# Changing a minibinder against a DUF5625 family protein

The target is a DUF5625 family protein from an unclassified Sulfuricurvum.

Target sequence: MLKIGVIIMALMSCLHAGWFGDLFDDTPKPPIEVPIDMSKAGIVADFVIRSDDSEKYRDFWLVFVRYPSGKYREEIKDSTPWLDEFIGGGTRNIDGSEIKGTITPVKLTIYRLEKDKEPTLFYEATIEAGGRDARGFYLLDGRKMAHDMRWVKEMRLPKGKYRIRLENLKAFPELKEIEMYFAIHGMRKI

Starting binder: MPDYYPDYYLFPENVDDVDSDPEFRNKFDFLMDKLDKTKDKEEQKEIEDEIEDLIFDFLESQQ

Folding the sequences together gives this model.
Amino acid sequence: MLKIGVIIMALMSCLHAGWFGDLFDDTPKPPIEVPIDMSKAGIVADFVIRSDDSEKYRDFWLVFVRYPSGKYREEIKDSTPWLDEFIGGGTRNIDGSEIKGTITPVKLTIYRLEKDKEPTLFYEATIEAGGRDARGFYLLDGRKMAHDMRWVKEMRLPKGKYRIRLENLKAFPELKEIEMYFAIHGMRKI
Amino acid sequence: MPDYYPDYYLFPENVDDVDSDPEFRNKFDFLMDKLDKTKDKEEQKEIEDEIEDLIFDFLESQQ
């Protein structure tokens, strides 16, 4: 998995950003997933990325890792029956409205980083993330991975470097046992 | 609020073009339409399980 290595590389790239220029820039690009712990309030992700395509829309997601629930179900992984109600979505009210579940409020802050300049604020907002806005599916080393995903933001990032910071605004101790990520993807819609 | 609204199903960008597999596309579209029209929560869950199974079977077939 890419998660811890991506965080370390992003931090190291930030420390070295000033002396090799863009030719030797190893700063990570999307797609990026970083593990987060939403059980406590505070900063849960803080990392540096490079954008190499000013026109590409990037989506920012809160990701809850789920296990397969159909014919590939792993019996010992069905220990969190409460999680469907927490996330919401999957079913809709009769009037078609979305079921939001338990809201996870986050603050997303993005600074633009330029050589020999102080970071400048590029974006900052509080997002009342709720519901299940997407499901992601993939194989990782033969493992079937299912993600329930909450949308945070969509934006274009002009070419350059950015410091991405995510703050959890409310502790959810029950999420300690749930594998979660903050992700920047351009995944395909099926 | 986001332009994305609920129940999108996503692949990684590096998966082969699912639109070039008409058997998968037709069955996926049928199940999504069935899910959209079903009001019973237990039946919705069963349909979601069928969609999930279809997707994983397709992903494995790409290996």

All structures and outcomes here are computed predictions, not experimental measurements.

## I55W and E60Y

Problem: Do I55W and E60Y, in the binder's third helix, strengthen binding?

Solution: No, predicted binding stays about the same, so the starting design remains the parent. Trp55 covers target Phe137 and Ile190, as isoleucine does. Tyr60 trades a salt bridge with target Lys144 for packing against that lysine and Tyr72, perhaps an even exchange.

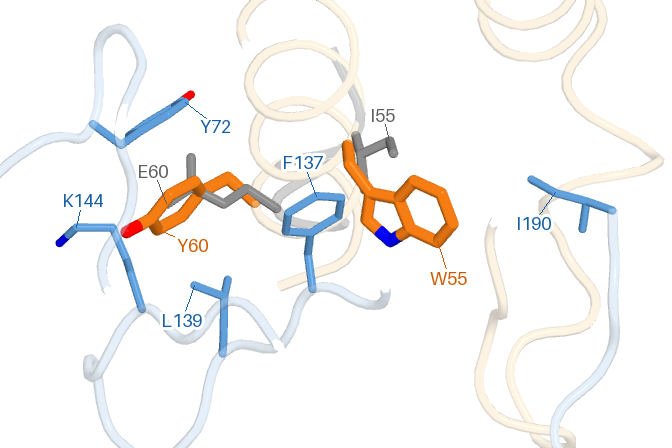
E60Y and I55W (old side chains gray, new orange) with target Tyr72, Phe137, Lys144 and Ile190 (blue). The close-ups each come from a single predicted structure, whose polar contacts are dashed; the description keeps to bonds found in a majority of the models.

## E48D and E60D

Problem: Do E48D and E60D improve complementarity with the target?

Solution: No, modelled binding is essentially unchanged, and the parent stays. The pose shifts, with Asp48 pairing with target Arg135 instead of Arg132. Asp60 leaves target Leu139 but still bridges to Lys144. Both shorter acids have positive partners, which may explain the tolerance.

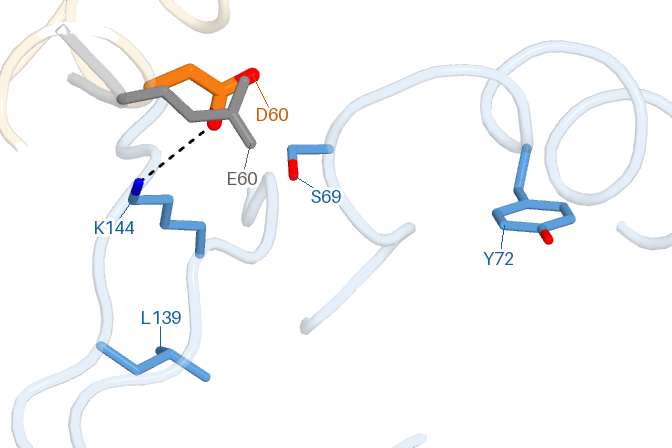
E60D with target Tyr72, Leu139 and Lys144.

## Y8L and E52Q

Problem: Would you expect Y8L and E52Q to loosen the binder's hold?

Solution: No, the predicted hold is similar, and the parent stays. On the binder's strand, Leu8 still rests against target Ala134 and Lys189 but loses a backbone hydrogen bond to Asp133. Neutral Gln52 gives up the salt bridge to target Arg135 while preserving hydrogen bonds to Ser69.

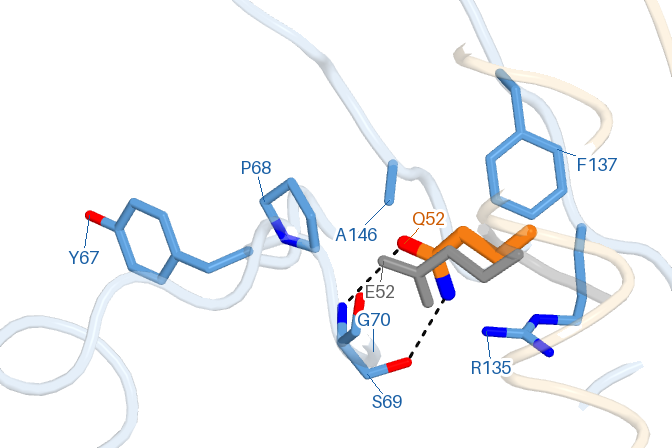
E52Q with target Pro68, Ser69, Arg135 and Phe137.

## D3R and Y8F

Problem: Do D3R and Y8F strengthen binding?

Solution: No, computed binding stays about the same, and neither change is kept. Binder loop position 3, previously without a steady partner, forms salt bridges with target Glu98 and Asp133. Phe8 retains its backbone bonds but leaves target Ala134. Salt bridges may add little where water competes for the charges.

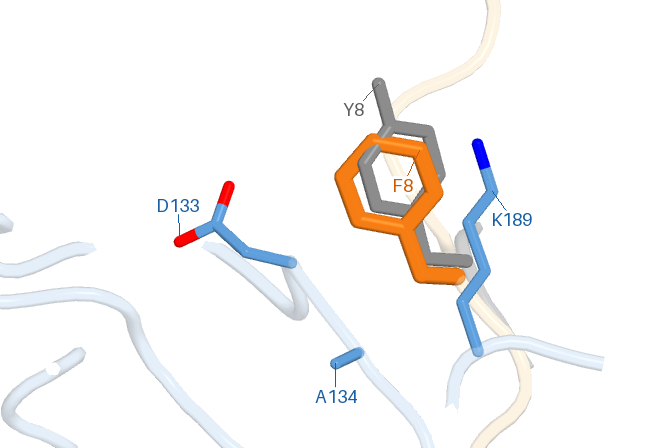
Y8F with target Asp133, Ala134 and Lys189.

## D7K, E13Q and D57E

Problem: Do D7K, E13Q and D57E improve complementarity?

Solution: Yes, predicted binding improves, and this variant becomes the parent. Binder position 7 exchanges its salt bridge with target Arg132 for a backbone bond to Arg135. Gln13 loses the bridge to target Lys56, while Glu57 keeps one to target Lys71.

Binder Tyr8 takes over from Tyr9 against target Arg135 and Phe137. This suggests that the strand slides by one residue into a better alignment, or register, though no single change can be credited.

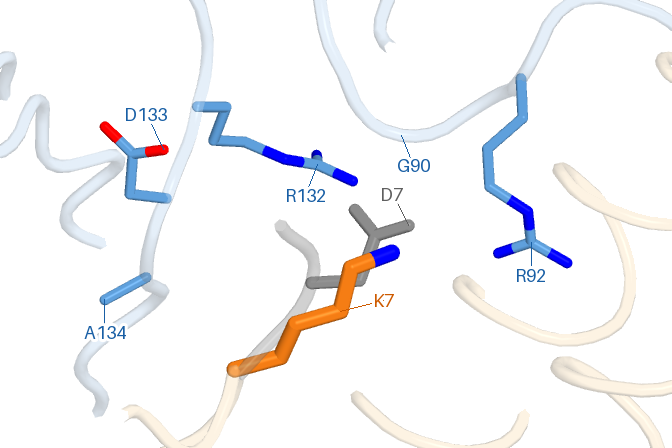
D7K with target Arg132, Asp133 and Ala134.

## L10F, E52D and E60P

Problem: Would you expect L10F, E52D and E60P to loosen the hold?

Solution: Yes, the modelled hold loosens, and the parent stays. The pose shifts, and Phe10 moves from target Ile190 to a patch including Ala134 and Met187. The shorter Asp52 loses its hydrogen bonds to target Ser69. Pro60 gives up the salt bridge to target Lys144 and may also disturb its own helix.

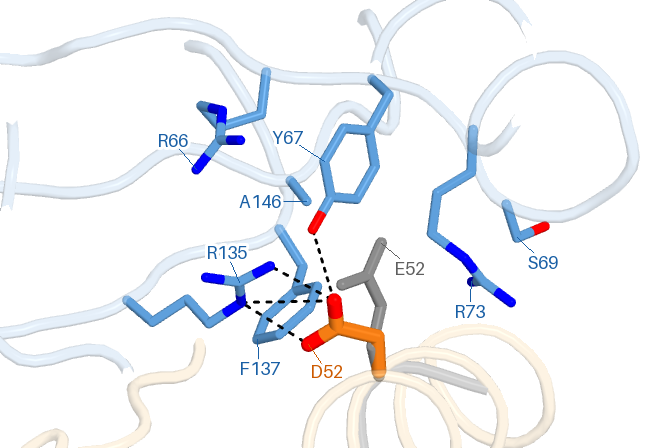
E52D with target Tyr67, Ser69, Arg135 and Phe137.

## F11A and D36N

Problem: Do F11A and D36N strengthen binding?

Solution: Yes, predicted binding strengthens, making this the parent. In the loop after the strand, Ala11 keeps only target Tyr138 from phenylalanine's broader patch, which includes His147 and His185. Asn36, in the second helix, has no lasting contact, where aspartate grazes target Arg92. Binder Tyr9 now reaches target His185, so removing bulk may let the strand settle.

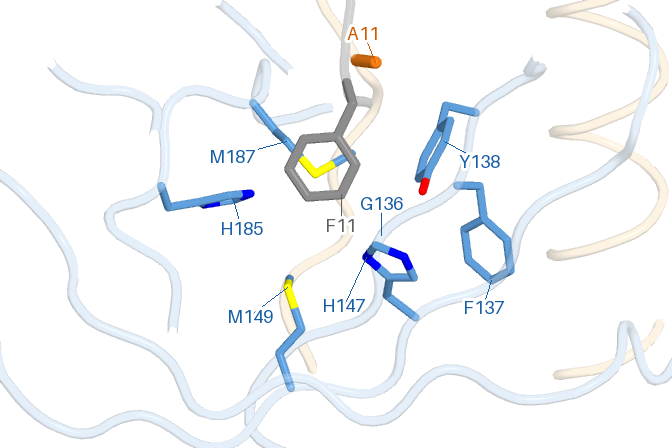
F11A with target Tyr138, His147 and His185.

## A11F and Q13E

Problem: Do A11F and Q13E improve complementarity?

Solution: No, computed binding worsens greatly, and the parent stays. Position 11 leaves target Tyr138 for Arg188 and Ile190, and Glu13 regains its bridge to target Lys56. Binder Tyr8 replaces Lys7 in backbone pairing with target Arg135. These contacts resemble the starting design's, suggesting that an attractive salt bridge can accompany a poorer register.

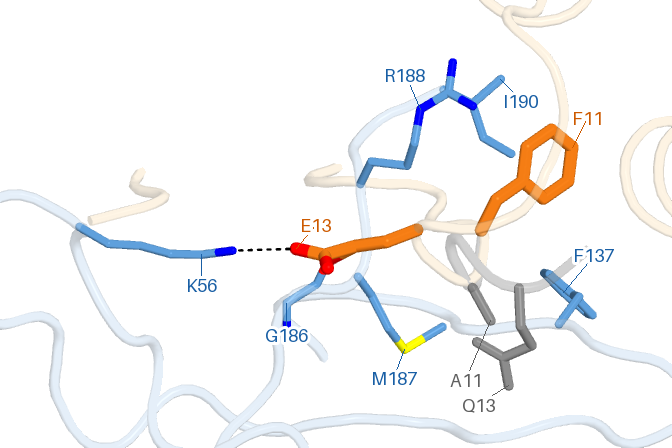
A11F and Q13E with target Lys56, Arg188 and Ile190, the old binder overlaid on the new pose.

## K7E and V18T

Problem: Would you expect K7E and V18T to loosen the hold?

Solution: Yes, it is predicted to loosen, and the parent stays. Glu7 loses lysine's backbone bonds to target Asp133 and Arg135, whereas Thr18, in the first helix, touches target Ile190 as valine does. Repulsion from target Asp133 plausibly helps displace the strand.

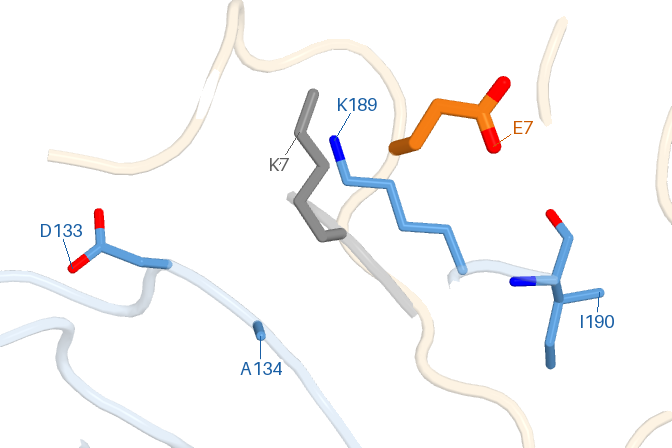
K7E with target Asp133, Ala134 and Lys189.

## A11F and N14D

Problem: Do A11F and N14D strengthen binding?

Solution: No, modelled binding gets weaker, and neither change is kept. Phe11 adds contacts with target His147 and Met187. Asp14, however, loses asparagine's hydrogen bond to the backbone of target Leu139 and only brushes that region. Either this loss or the added bulk could be responsible.

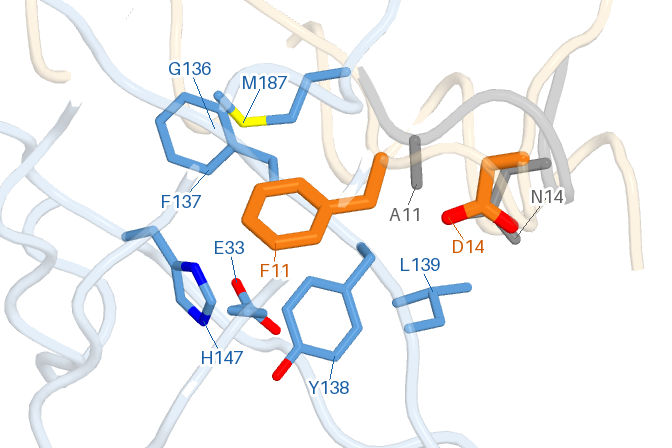
A11F and N14D with target Tyr138, Leu139, His147 and Met187.

## Y8F and Y9F

Problem: Do Y8F and Y9F improve complementarity?

Solution: No, predicted binding worsens sharply, and the parent stays. Phe8 loses tyrosine's side-chain hydrogen bond to target Arg135 and moves onto Ala134 and Lys189. Phe9 leaves the target patch around Met149, His185 and Met187 for its neighbor's former place. One or both hydroxyls may help set the parent's register; the earlier tolerance of Y8F comes from a design in the starting register.

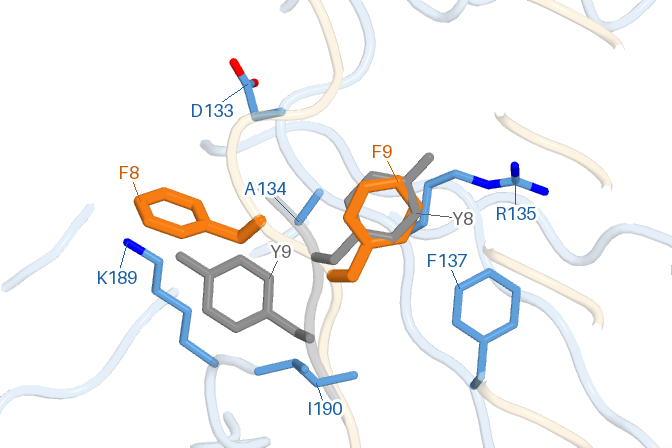
Y9F and Y8F with target Ala134, Arg135, Phe137 and Lys189, the old binder overlaid on the new pose.

## A11F, Q13E and V18I

Problem: Would you expect A11F, Q13E and V18I to loosen the hold?

Solution: Yes, the computed hold is far looser, and the parent stays. Position 11 moves from target Tyr138 to Ile190, which binder position 18 still touches. Glu13 again pairs with target Lys56, while binder Tyr9 loses target Met149. The Phe11 and Glu13 combination again appears to unsettle the strand.

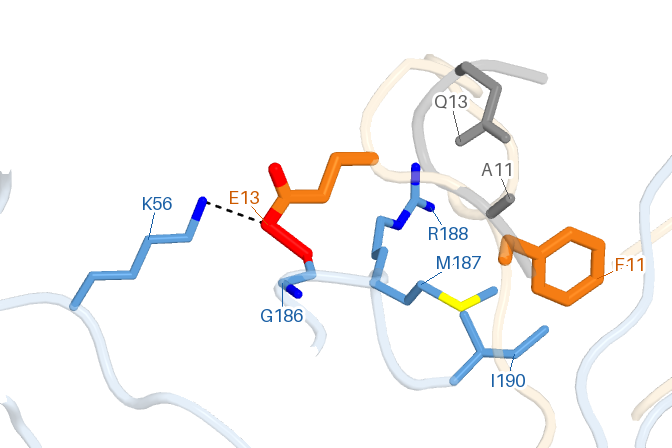
A11F and Q13E with target Lys56, Gly186 and Ile190, the old binder overlaid on the new pose.

## A11K and V18A

Problem: Do A11K and V18A strengthen binding?

Solution: Yes, predicted binding strengthens, and this variant becomes the parent. Lys11 keeps alanine's contact with target Tyr138, while Ala18 lets go of target Ile190. Binder Pro12 and Val15 now lie against target Arg188, with Val15 also covering target Ile190. The first helix seems to reseat favorably, although binder Asn14 loses its bond to target Leu139.

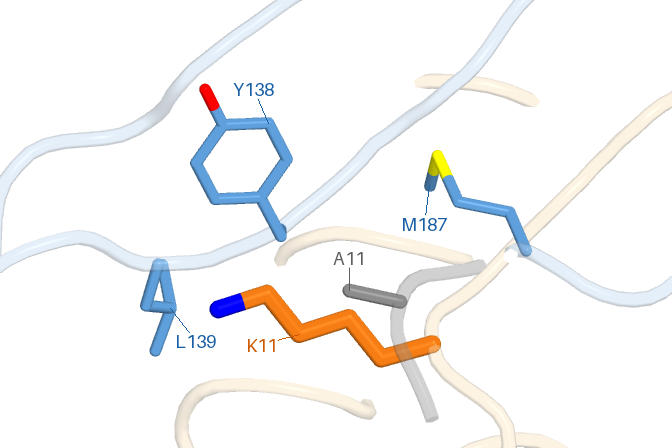
A11K with target Tyr138, Leu139 and Met187.

## Y8M and K41A

Problem: Do Y8M and K41A improve complementarity?

Solution: No, modelled binding worsens, and the parent stays. Met8 retains tyrosine's target partners, Arg135, Phe137 and Ile190, but a flexible chain may fit them less well than a ring. In the third helix, Ala41 loses most of lysine's contact with target Thr91, and Glu52 loses a bridge to target Arg66. The contacts do not single out a cause.

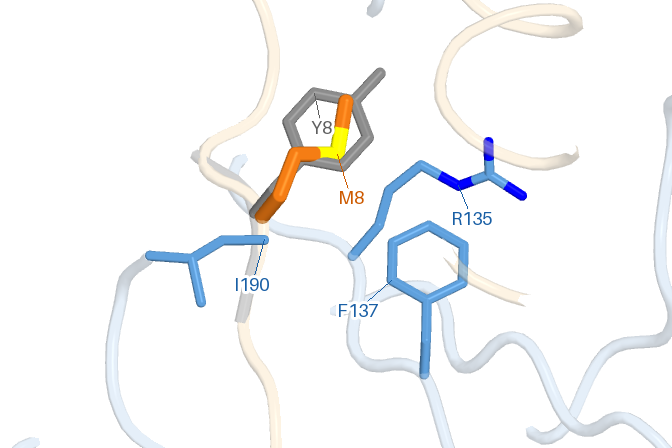
Y8M with target Arg135, Phe137 and Ile190.

## E48K, F56M and Q63T

Problem: Would you expect E48K, F56M and Q63T to loosen the hold?

Solution: Yes, the predicted hold loosens greatly, and the parent stays. Lys48 forfeits salt bridges to target Arg132 and Arg135. Met56 keeps most of phenylalanine's partners but loses target Met145, and Thr63 no longer reaches target Leu139. Reversing the charge beside the arginines is a likely contributor, though it is not tested alone.

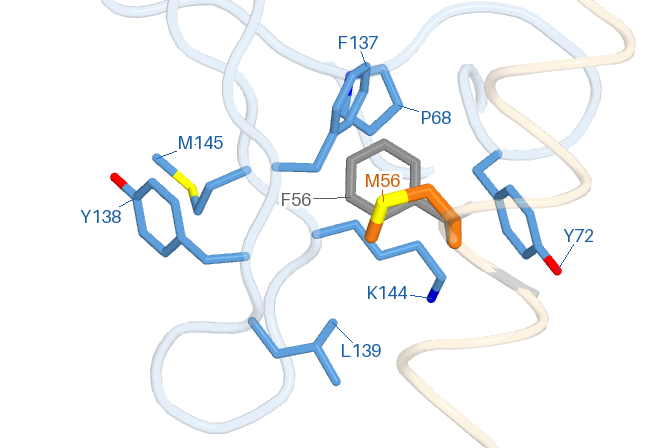
F56M with target Pro68, Tyr72, Phe137, Lys144 and Met145.

## The resulting design

The best design carries D7K, F11K, E13Q, V18A, D36N and D57E, and is predicted to bind far better than the starting one.

Final binder: MPDYYPKYYLKPQNVDDADSDPEFRNKFDFLMDKLNKTKDKEEQKEIEDEIEDLIFEFLESQQ

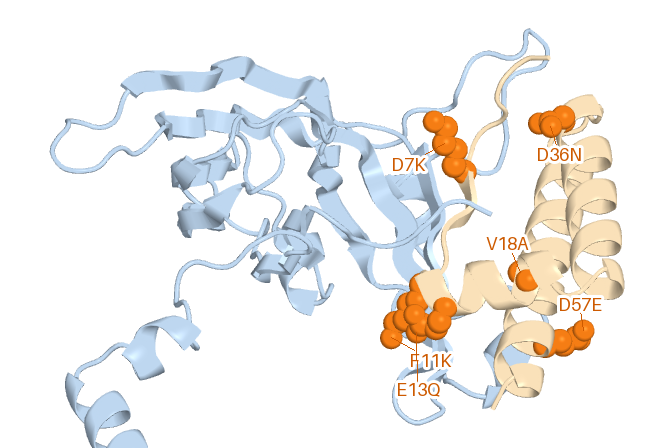
The final complex, with the target pale blue, the binder pale orange and side chains that differ from the start as orange spheres.

## What this target wants from a binder

The predictions favor a binder strand paired with the backbone of target Asp133, Arg135 and Phe137. In the preferred register, Lys7 sits by target Asp133, Tyr8 lies against target Phe137 and Ile190, and Tyr9 covers the target patch around Met149 and His185. Beyond the strand, the better variants have alanine or lysine at position 11 and neutral Gln13, and the best pairs Lys11 with a small Ala18.

On the third helix, the models favor acids at positions 48, 52 and 60, facing the target's arginines and Lys144. Position 52 appears to need enough length to reach target Ser69, and aromatic Phe56 spans target Pro68, Tyr72, Phe137 and Met145.

Because the changes come in groups, individual preferences are inferences. With that caution, the predictions argue against an acid at binder position 7, replacing the strand's tyrosines, a positive charge at 48, proline at 60, and Phe11, especially together with Glu13.